# A nanobody against ribosome-binding factor A, mutation by mutation

The nanobody covers a mostly helical surface of ribosome-binding factor A from Flavobacteriia. Two helical stretches and an adjoining loop present aromatic and aliphatic side chains among glutamates, glutamines and lysines.

Target sequence: MDSNRQQKVGKLFQEELAEAFRKWASELFPGNLVSVTEVKVTPDLSIAKVFISIFPNDKKDEILQEINTQAPYFRGILSKGAAKNMRLTPELIFRLDPTLDEMDKIDRALSGKGNNPIL

Starting nanobody: QVQLVESGGGLVQAGGSLRLSCAASGITLSNYPVGWYRQAPGKERELVAGIAIVETLTYYADSVKGRFTISRDNAKNTVYLQMNSLKPEDTAVYYCAAIRLTPTMSKYWGQGTQVTVSS

Structure prediction before any mutation:
Amino acid sequence: MDSNRQQKVGKLFQEELAEAFRKWASELFPGNLVSVTEVKVTPDLSIAKVFISIFPNDKKDEILQEINTQAPYFRGILSKGAAKNMRLTPELIFRLDPTLDEMDKIDRALSGKGNNPIL
Amino acid sequence: QVQLVESGGGLVQAGGSLRLSCAASGITLSNYPVGWYRQAPGKERELVAGIAIVETLTYYADSVKGRFTISRDNAKNTVYLQMNSLKPEDTAVYYCAAIRLTPTMSKYWGQGTQVTVSS
């Protein structure tokens, strides 16, 4: 259960990071869409878990690795924007949004091609 | 002082090959995403190929996919564009750019190298 403050901070972070990722991806990898689907912040506001959706998904792991390599850049955007009045900008943890993976596993299980039928 | 210098351009017959080099000084290229761009007379500059900091993450414009290969040699602080099966439509000035992680996503540009493909 997120508090009202956690939810507001998460939404502001989501909006600001979504714009940053859109510009970032369009400059180097214009064939890929990188979206922020949700940002969940811990109650003490020390960590922000950033859920990312990548389309097409054939390079999702490499793109996530690139995002992690450039994490200080994205954190810097927040510190100058949505987190500028916070004592410390939260550390960012990037995760792939499981929704597309969940749908793919379900589709494979229903067709008999998947190896992991349980979610 | 940051400097990017392209080389390897020239005149080549259709079907031929060229290898462009982008050598950097004043920065360590392995810390930057790098793109090769081209601009033909009367046309807008277009991204042709890109390589992320994660070297396996590359991008190619549809017009060059399968014919061009971007690569890094971090020991030589150099990025290459191998251009095979060249066509007259590939005639352009080719530029490399190192992409800075700033809010404007500004670039360090080289001065360009001319590639001319004759029929």

All structures and effects on binding here are computed, not measured. Numbering runs sequentially along each chain, not by an antibody scheme. Each design is made from the best one so far, called the template.

## CDR2 and CDR3 along the helices

The first design combines I53L in CDR2 with M105I in CDR3, and predicted binding is improved. Binder L53 keeps the backbone hydrogen bond to target E66 and the contacts with T69 and Q70, and now also rests against E66. Binder I105 still meets target K23 and E27 but trades W24 for Y73. Nearby, binder L101 reaches target W24, while binder T102 loses its backbone hydrogen bond to Y73. The reshaped hydrophobic side chains may fit the helices better, though neither mutation can be credited alone. Both enter the template.

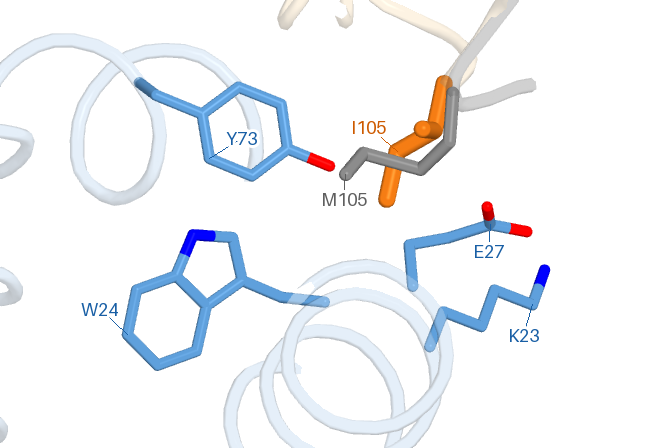
M105I beside target K23, W24, E27 and Y73, with the old side chain gray, the new one orange and target residues blue. Only one of the repeated predictions is pictured each time, with dashes for its possible hydrogen bonds; the text goes by what most predictions agree on, which may be fewer bonds.

Next is L57H in CDR2, and predicted affinity falls sharply. The leucine lies among target F29, K59, E62, I63 and E66, whereas the histidine variant cannot be placed reliably. A polar ring probably suits F29, I63 and the carbon stems of the charged residues poorly. The template keeps L57.

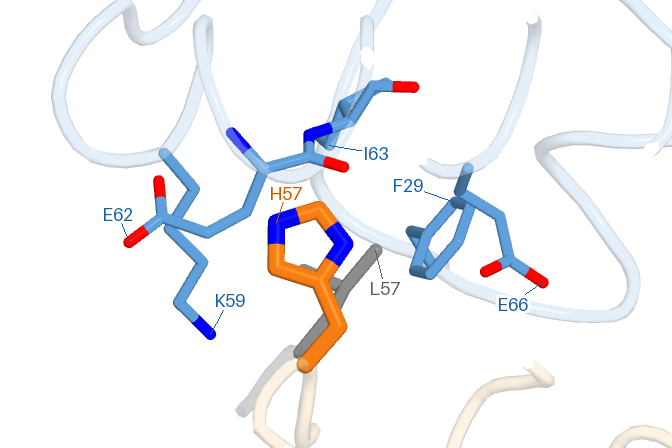
L57H overlaid on the template's pose, with target F29, K59, E62, I63 and E66.

Pairing I105E with K107L in CDR3 gives a large predicted loss. Binder I105 touches target K23, E27 and Y73, and binder K107 forms a salt bridge with E27, but neither replacement holds a stable contact. The loop's other contacts shift too: binder L101 leaves target W24 and Y73, while binder R100 meets Y73 and binder P103 meets Y73 and G76. Removing a positive charge and adding a negative one near target E27 is a plausible cause. Neither mutation is kept.

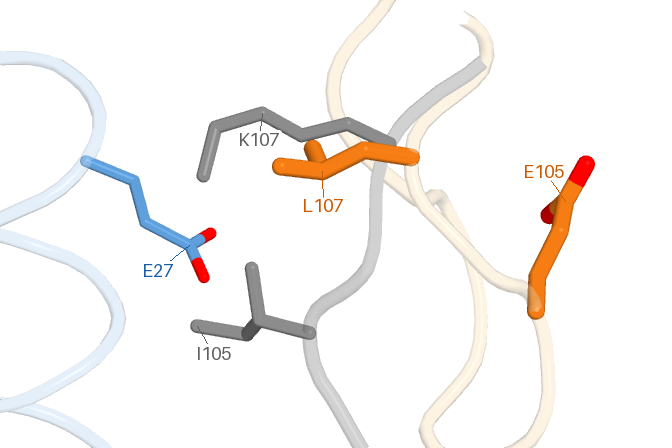
I105E and K107L near target E27, with the old binder overlaid on the new pose.

L57T together with I105E is predicted to impair binding severely. No dependable arrangement of the complex emerges, so the new contacts are unknown. Threonine is shorter and more polar than the leucine beside target F29 and I63, and glutamate could repel target E27. Either could be responsible, and the template stays.

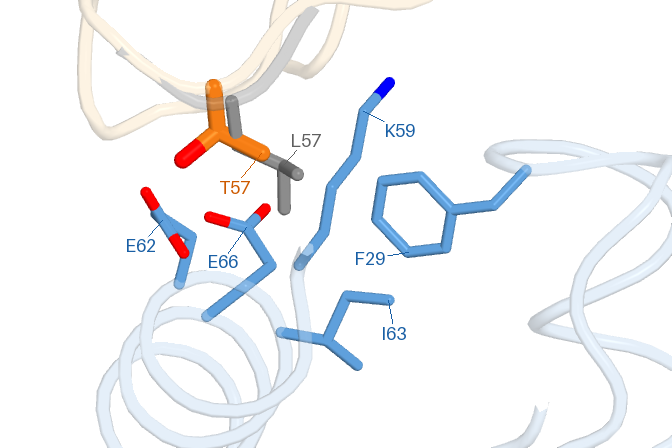
L57T overlaid on the template's pose, among target F29, K59, E62, I63 and E66.

With T56P in CDR2 and L101E in CDR3, predicted binding is greatly reduced. In the template, binder T56 only grazes target E62, while binder L101 lies against target W24, Q70 and Y73. The variant's placement is uncertain. A charge against those aromatic rings may be costly, and proline may strain CDR2, but the effects cannot be separated. Both mutations are dropped.

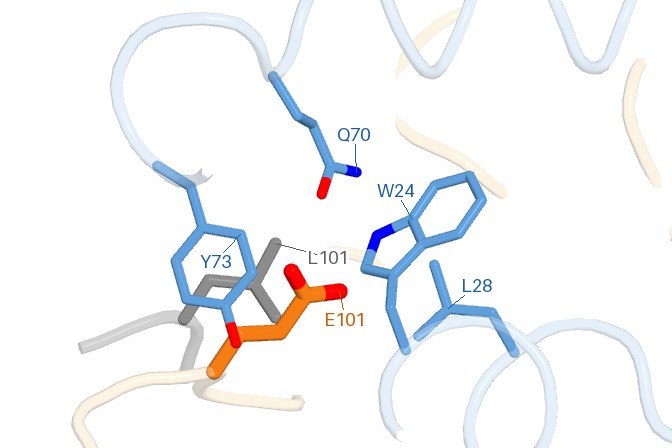
L101E overlaid on the template's pose, with target W24, L28, Q70 and Y73.

The combination of L57S and K107R is expected to reduce affinity sharply. Again the binder finds no convincing position. Serine is probably too small and polar to replace leucine beside target F29 and I63. Arginine retains the charge that pairs with target E27, but its own effect is not isolated. The template is unchanged.

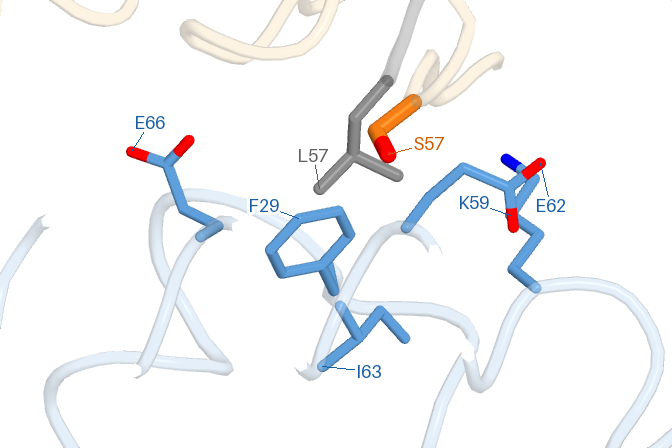
L57S with target F29, K59, E62, I63 and E66.

## Around target W24, L28 and Y73

L101F comes alone in CDR3, and predicted affinity rises. Phenylalanine keeps the leucine's contacts with target W24, Q70 and Y73 and adds E27, while binder P103 gains a contact with target K80. A larger, flat, nonpolar ring seems to fill this aromatic patch more fully. F101 joins the template.

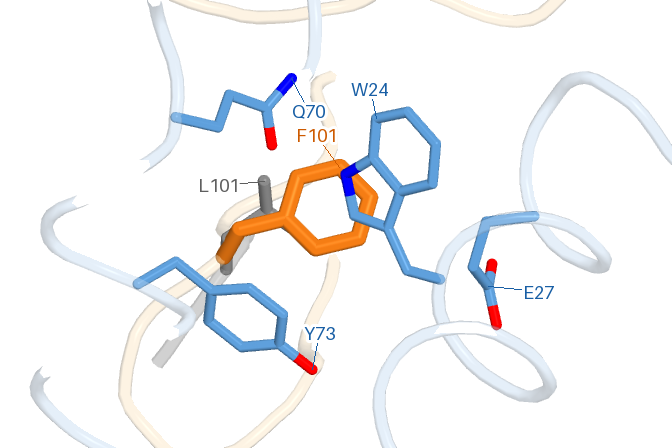
L101F with target W24, E27, Q70 and Y73.

In CDR1, P33I brings a large predicted loss. Both side chains touch target L28, and the differences appear in CDR3: binder I99 gains target E27, binder I105 loses it, and binder P103 leaves target K80. Proline's rigidity may support the neighbouring loop, although these modest changes do not explain the size of the loss. P33 stays.

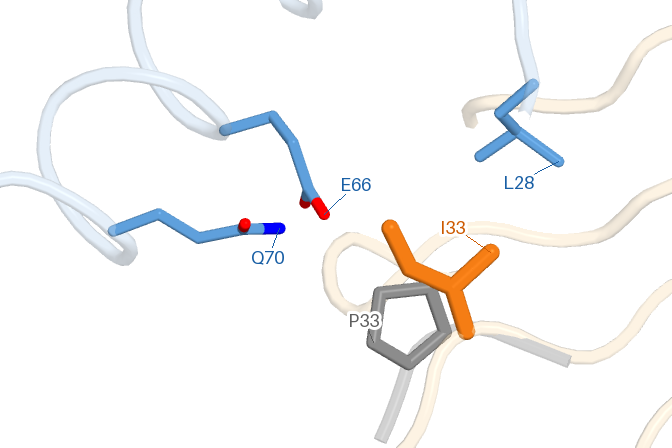
P33I with target L28, E66 and Q70.

When P33L is combined with F101R, predicted affinity drops steeply. The complex is too uncertain to read contacts from. The design removes the proline next to target L28 and puts a flexible, charged side chain where phenylalanine meets target W24 and Y73. Both could contribute, and neither is carried forward.

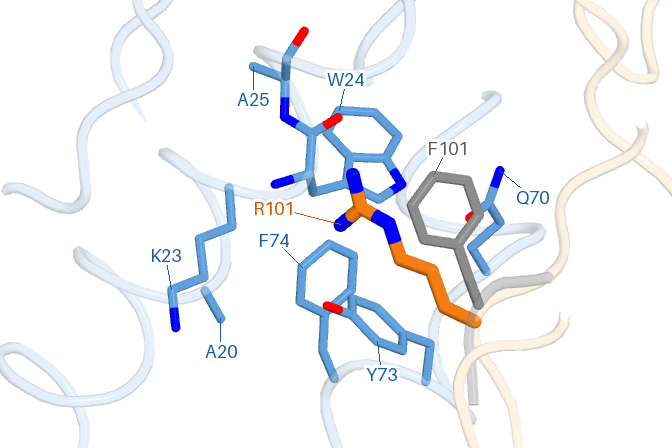
F101R overlaid on the template's pose, with target residues including W24, Q70, Y73 and F74.

## The patches at target F29 and W24

Back in CDR2, L57I reduces predicted binding. Isoleucine retains target F29 and E62 and picks up Q65, but gives up K59, I63 and E66. Binder A52 also loses target F29, while binder F101 gains target L28. Because the two isomers are similarly hydrophobic, shape is the likely issue: branching next to the backbone appears to fit less well. The template retains leucine.

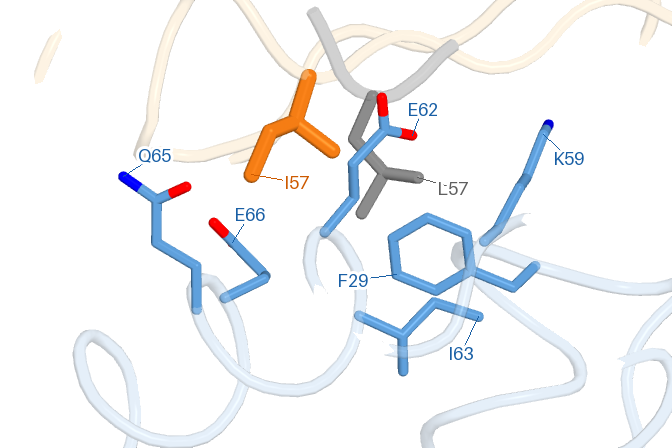
L57I with target F29, K59, E62, I63, Q65 and E66.

F101W is predicted to impair binding. Tryptophan keeps the contacts with target W24, E27, Q70 and Y73 and adds a hydrogen bond to Q70. However, binder L53 comes away from target T69 and Q70, as binder V54 gains target E62. The bulkier ring may disturb how CDR2 sits, so an added hydrogen bond need not mean a net gain. F101 remains.

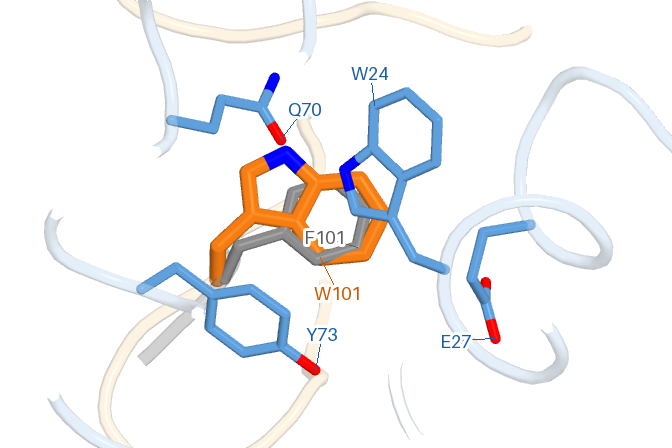
F101W with target W24, E27, Q70 and Y73.

At the same position, F101T produces a large predicted loss. Threonine hydrogen-bonds to target Q70 and touches Q70 and Y73, but does not reach W24 or E27. Binder L53 also loses target Q70, and binder P103 loses target K80. The polar bond apparently cannot replace the surface that the ring covers, and the mutation is discarded.

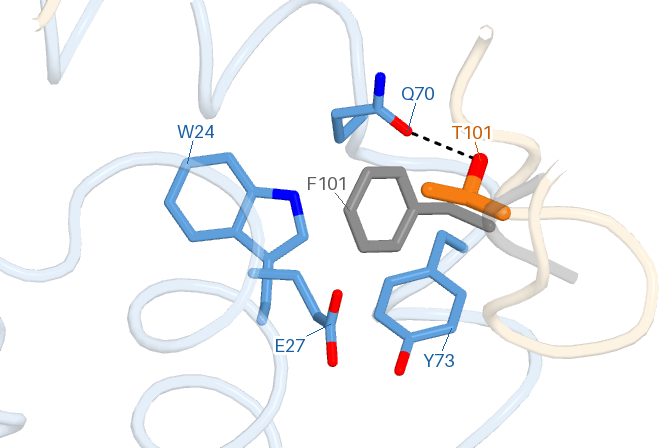
F101T with target W24, E27, Q70 and Y73.

## Across CDR3 and back to CDR2

With I99H and I105L, both in CDR3, predicted affinity falls. Binder H99 keeps the isoleucine's contact with target L28 and adds E27. Binder L105 stays on target E27 but exchanges K23 for Y73. In CDR2, V54 gains target E62 and L53 loses target Q70. These mixed changes give no clear explanation, and both isoleucines stay.

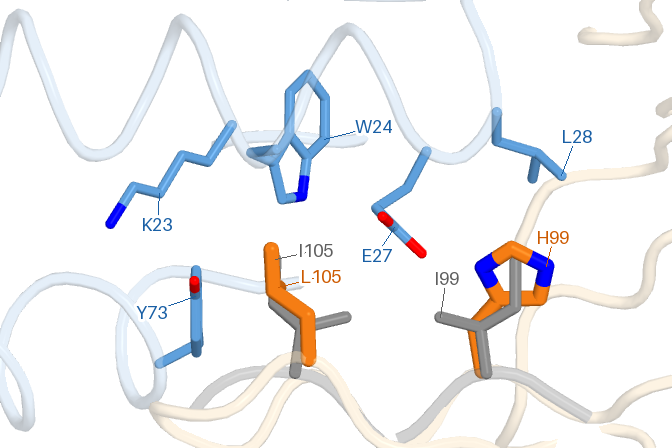
I99H and I105L with target K23, W24, E27, L28 and Y73.

F101S is expected to reduce affinity greatly. Serine hydrogen-bonds to target Q70 and touches Y73, leaving W24 and E27. Binder I105 picks up target W24, but CDR2 loosens, with A52 losing target F29 and L53 losing target T69 and Q70. As with threonine, a small polar residue seems to underfill the site. The template keeps phenylalanine.

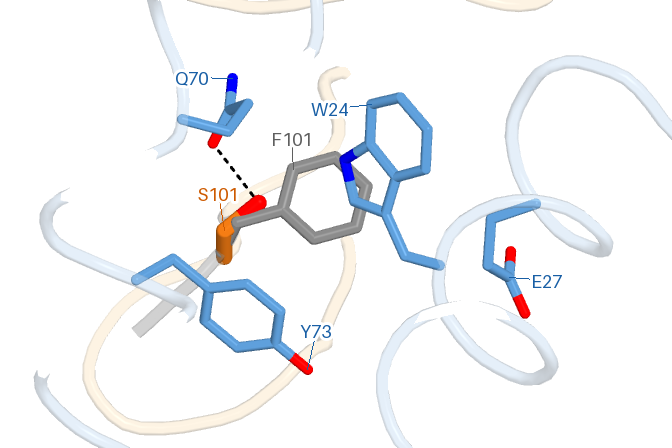
F101S with target W24, E27, Q70 and Y73.

For L57F with K107I, predicted binding is much reduced. The modelled binder does not settle into a trustworthy position. Phenylalanine may be too bulky for the leucine's place by target F29 and I63, and isoleucine cannot form the salt bridge to target E27. Their shares of the loss are unknown, and neither is adopted.

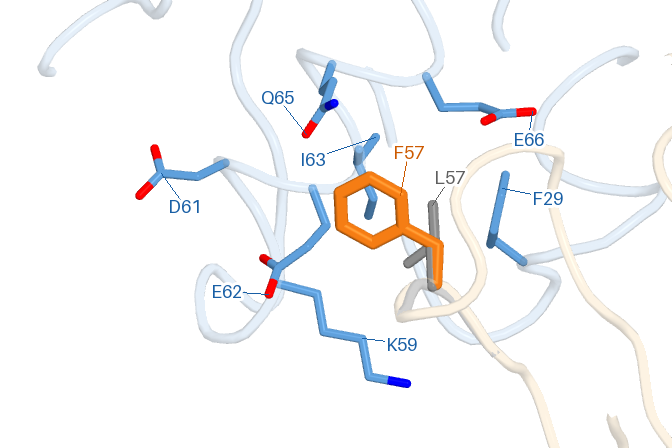
L57F overlaid on the template's pose, with target residues including F29, K59, E62, I63 and E66.

P103V in CDR3 leaves predicted binding essentially unchanged. Valine lies against target G76 and K80 just as proline does, suggesting that either compact nonpolar side chain serves here. The template keeps P103.

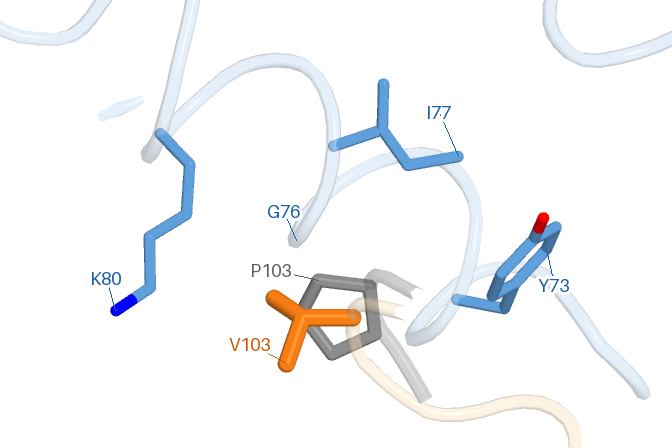
P103V with target Y73, G76, I77 and K80.

## The whole interface

The best design carries I53L, L101F and M105I, which together give a large predicted gain over the starting nanobody.

Final sequence: QVQLVESGGGLVQAGGSLRLSCAASGITLSNYPVGWYRQAPGKERELVAGIALVETLTYYADSVKGRFTISRDNAKNTVYLQMNSLKPEDTAVYYCAAIRFTPTISKYWGQGTQVTVSS

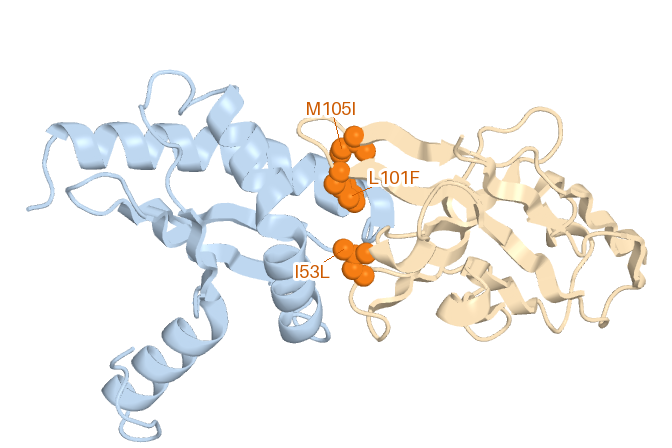
The final complex, with the target pale blue, the binder pale orange and side chains that differ from the start as orange spheres.

The predictions favor two closely fitted hydrophobic anchors. At binder position 57, against target F29 and I63, leucine outperforms both histidine and its own isomer, isoleucine. At binder position 101, against target W24 and Y73, phenylalanine does better than the smaller leucine or larger tryptophan, and far better than serine or threonine.

Around those anchors, the favored design has backbone hydrogen bonds from binder L53 and V54 to target E66, and from binder T58 to target K59. It keeps binder P33 beside target L28, while binder position 103 accepts proline or valine. Near target E27 it presents nonpolar I105 and positively charged K107, although the evidence for these two, as for L53, comes only from paired mutations.

The predictions argue against small polar residues at the anchors, extra bulk beyond leucine at 57 or phenylalanine at 101, replacing P33, and making the binder more negative near target E27. Some of these warnings also rest on paired mutations, so the firmest choices are P33, L57 and F101.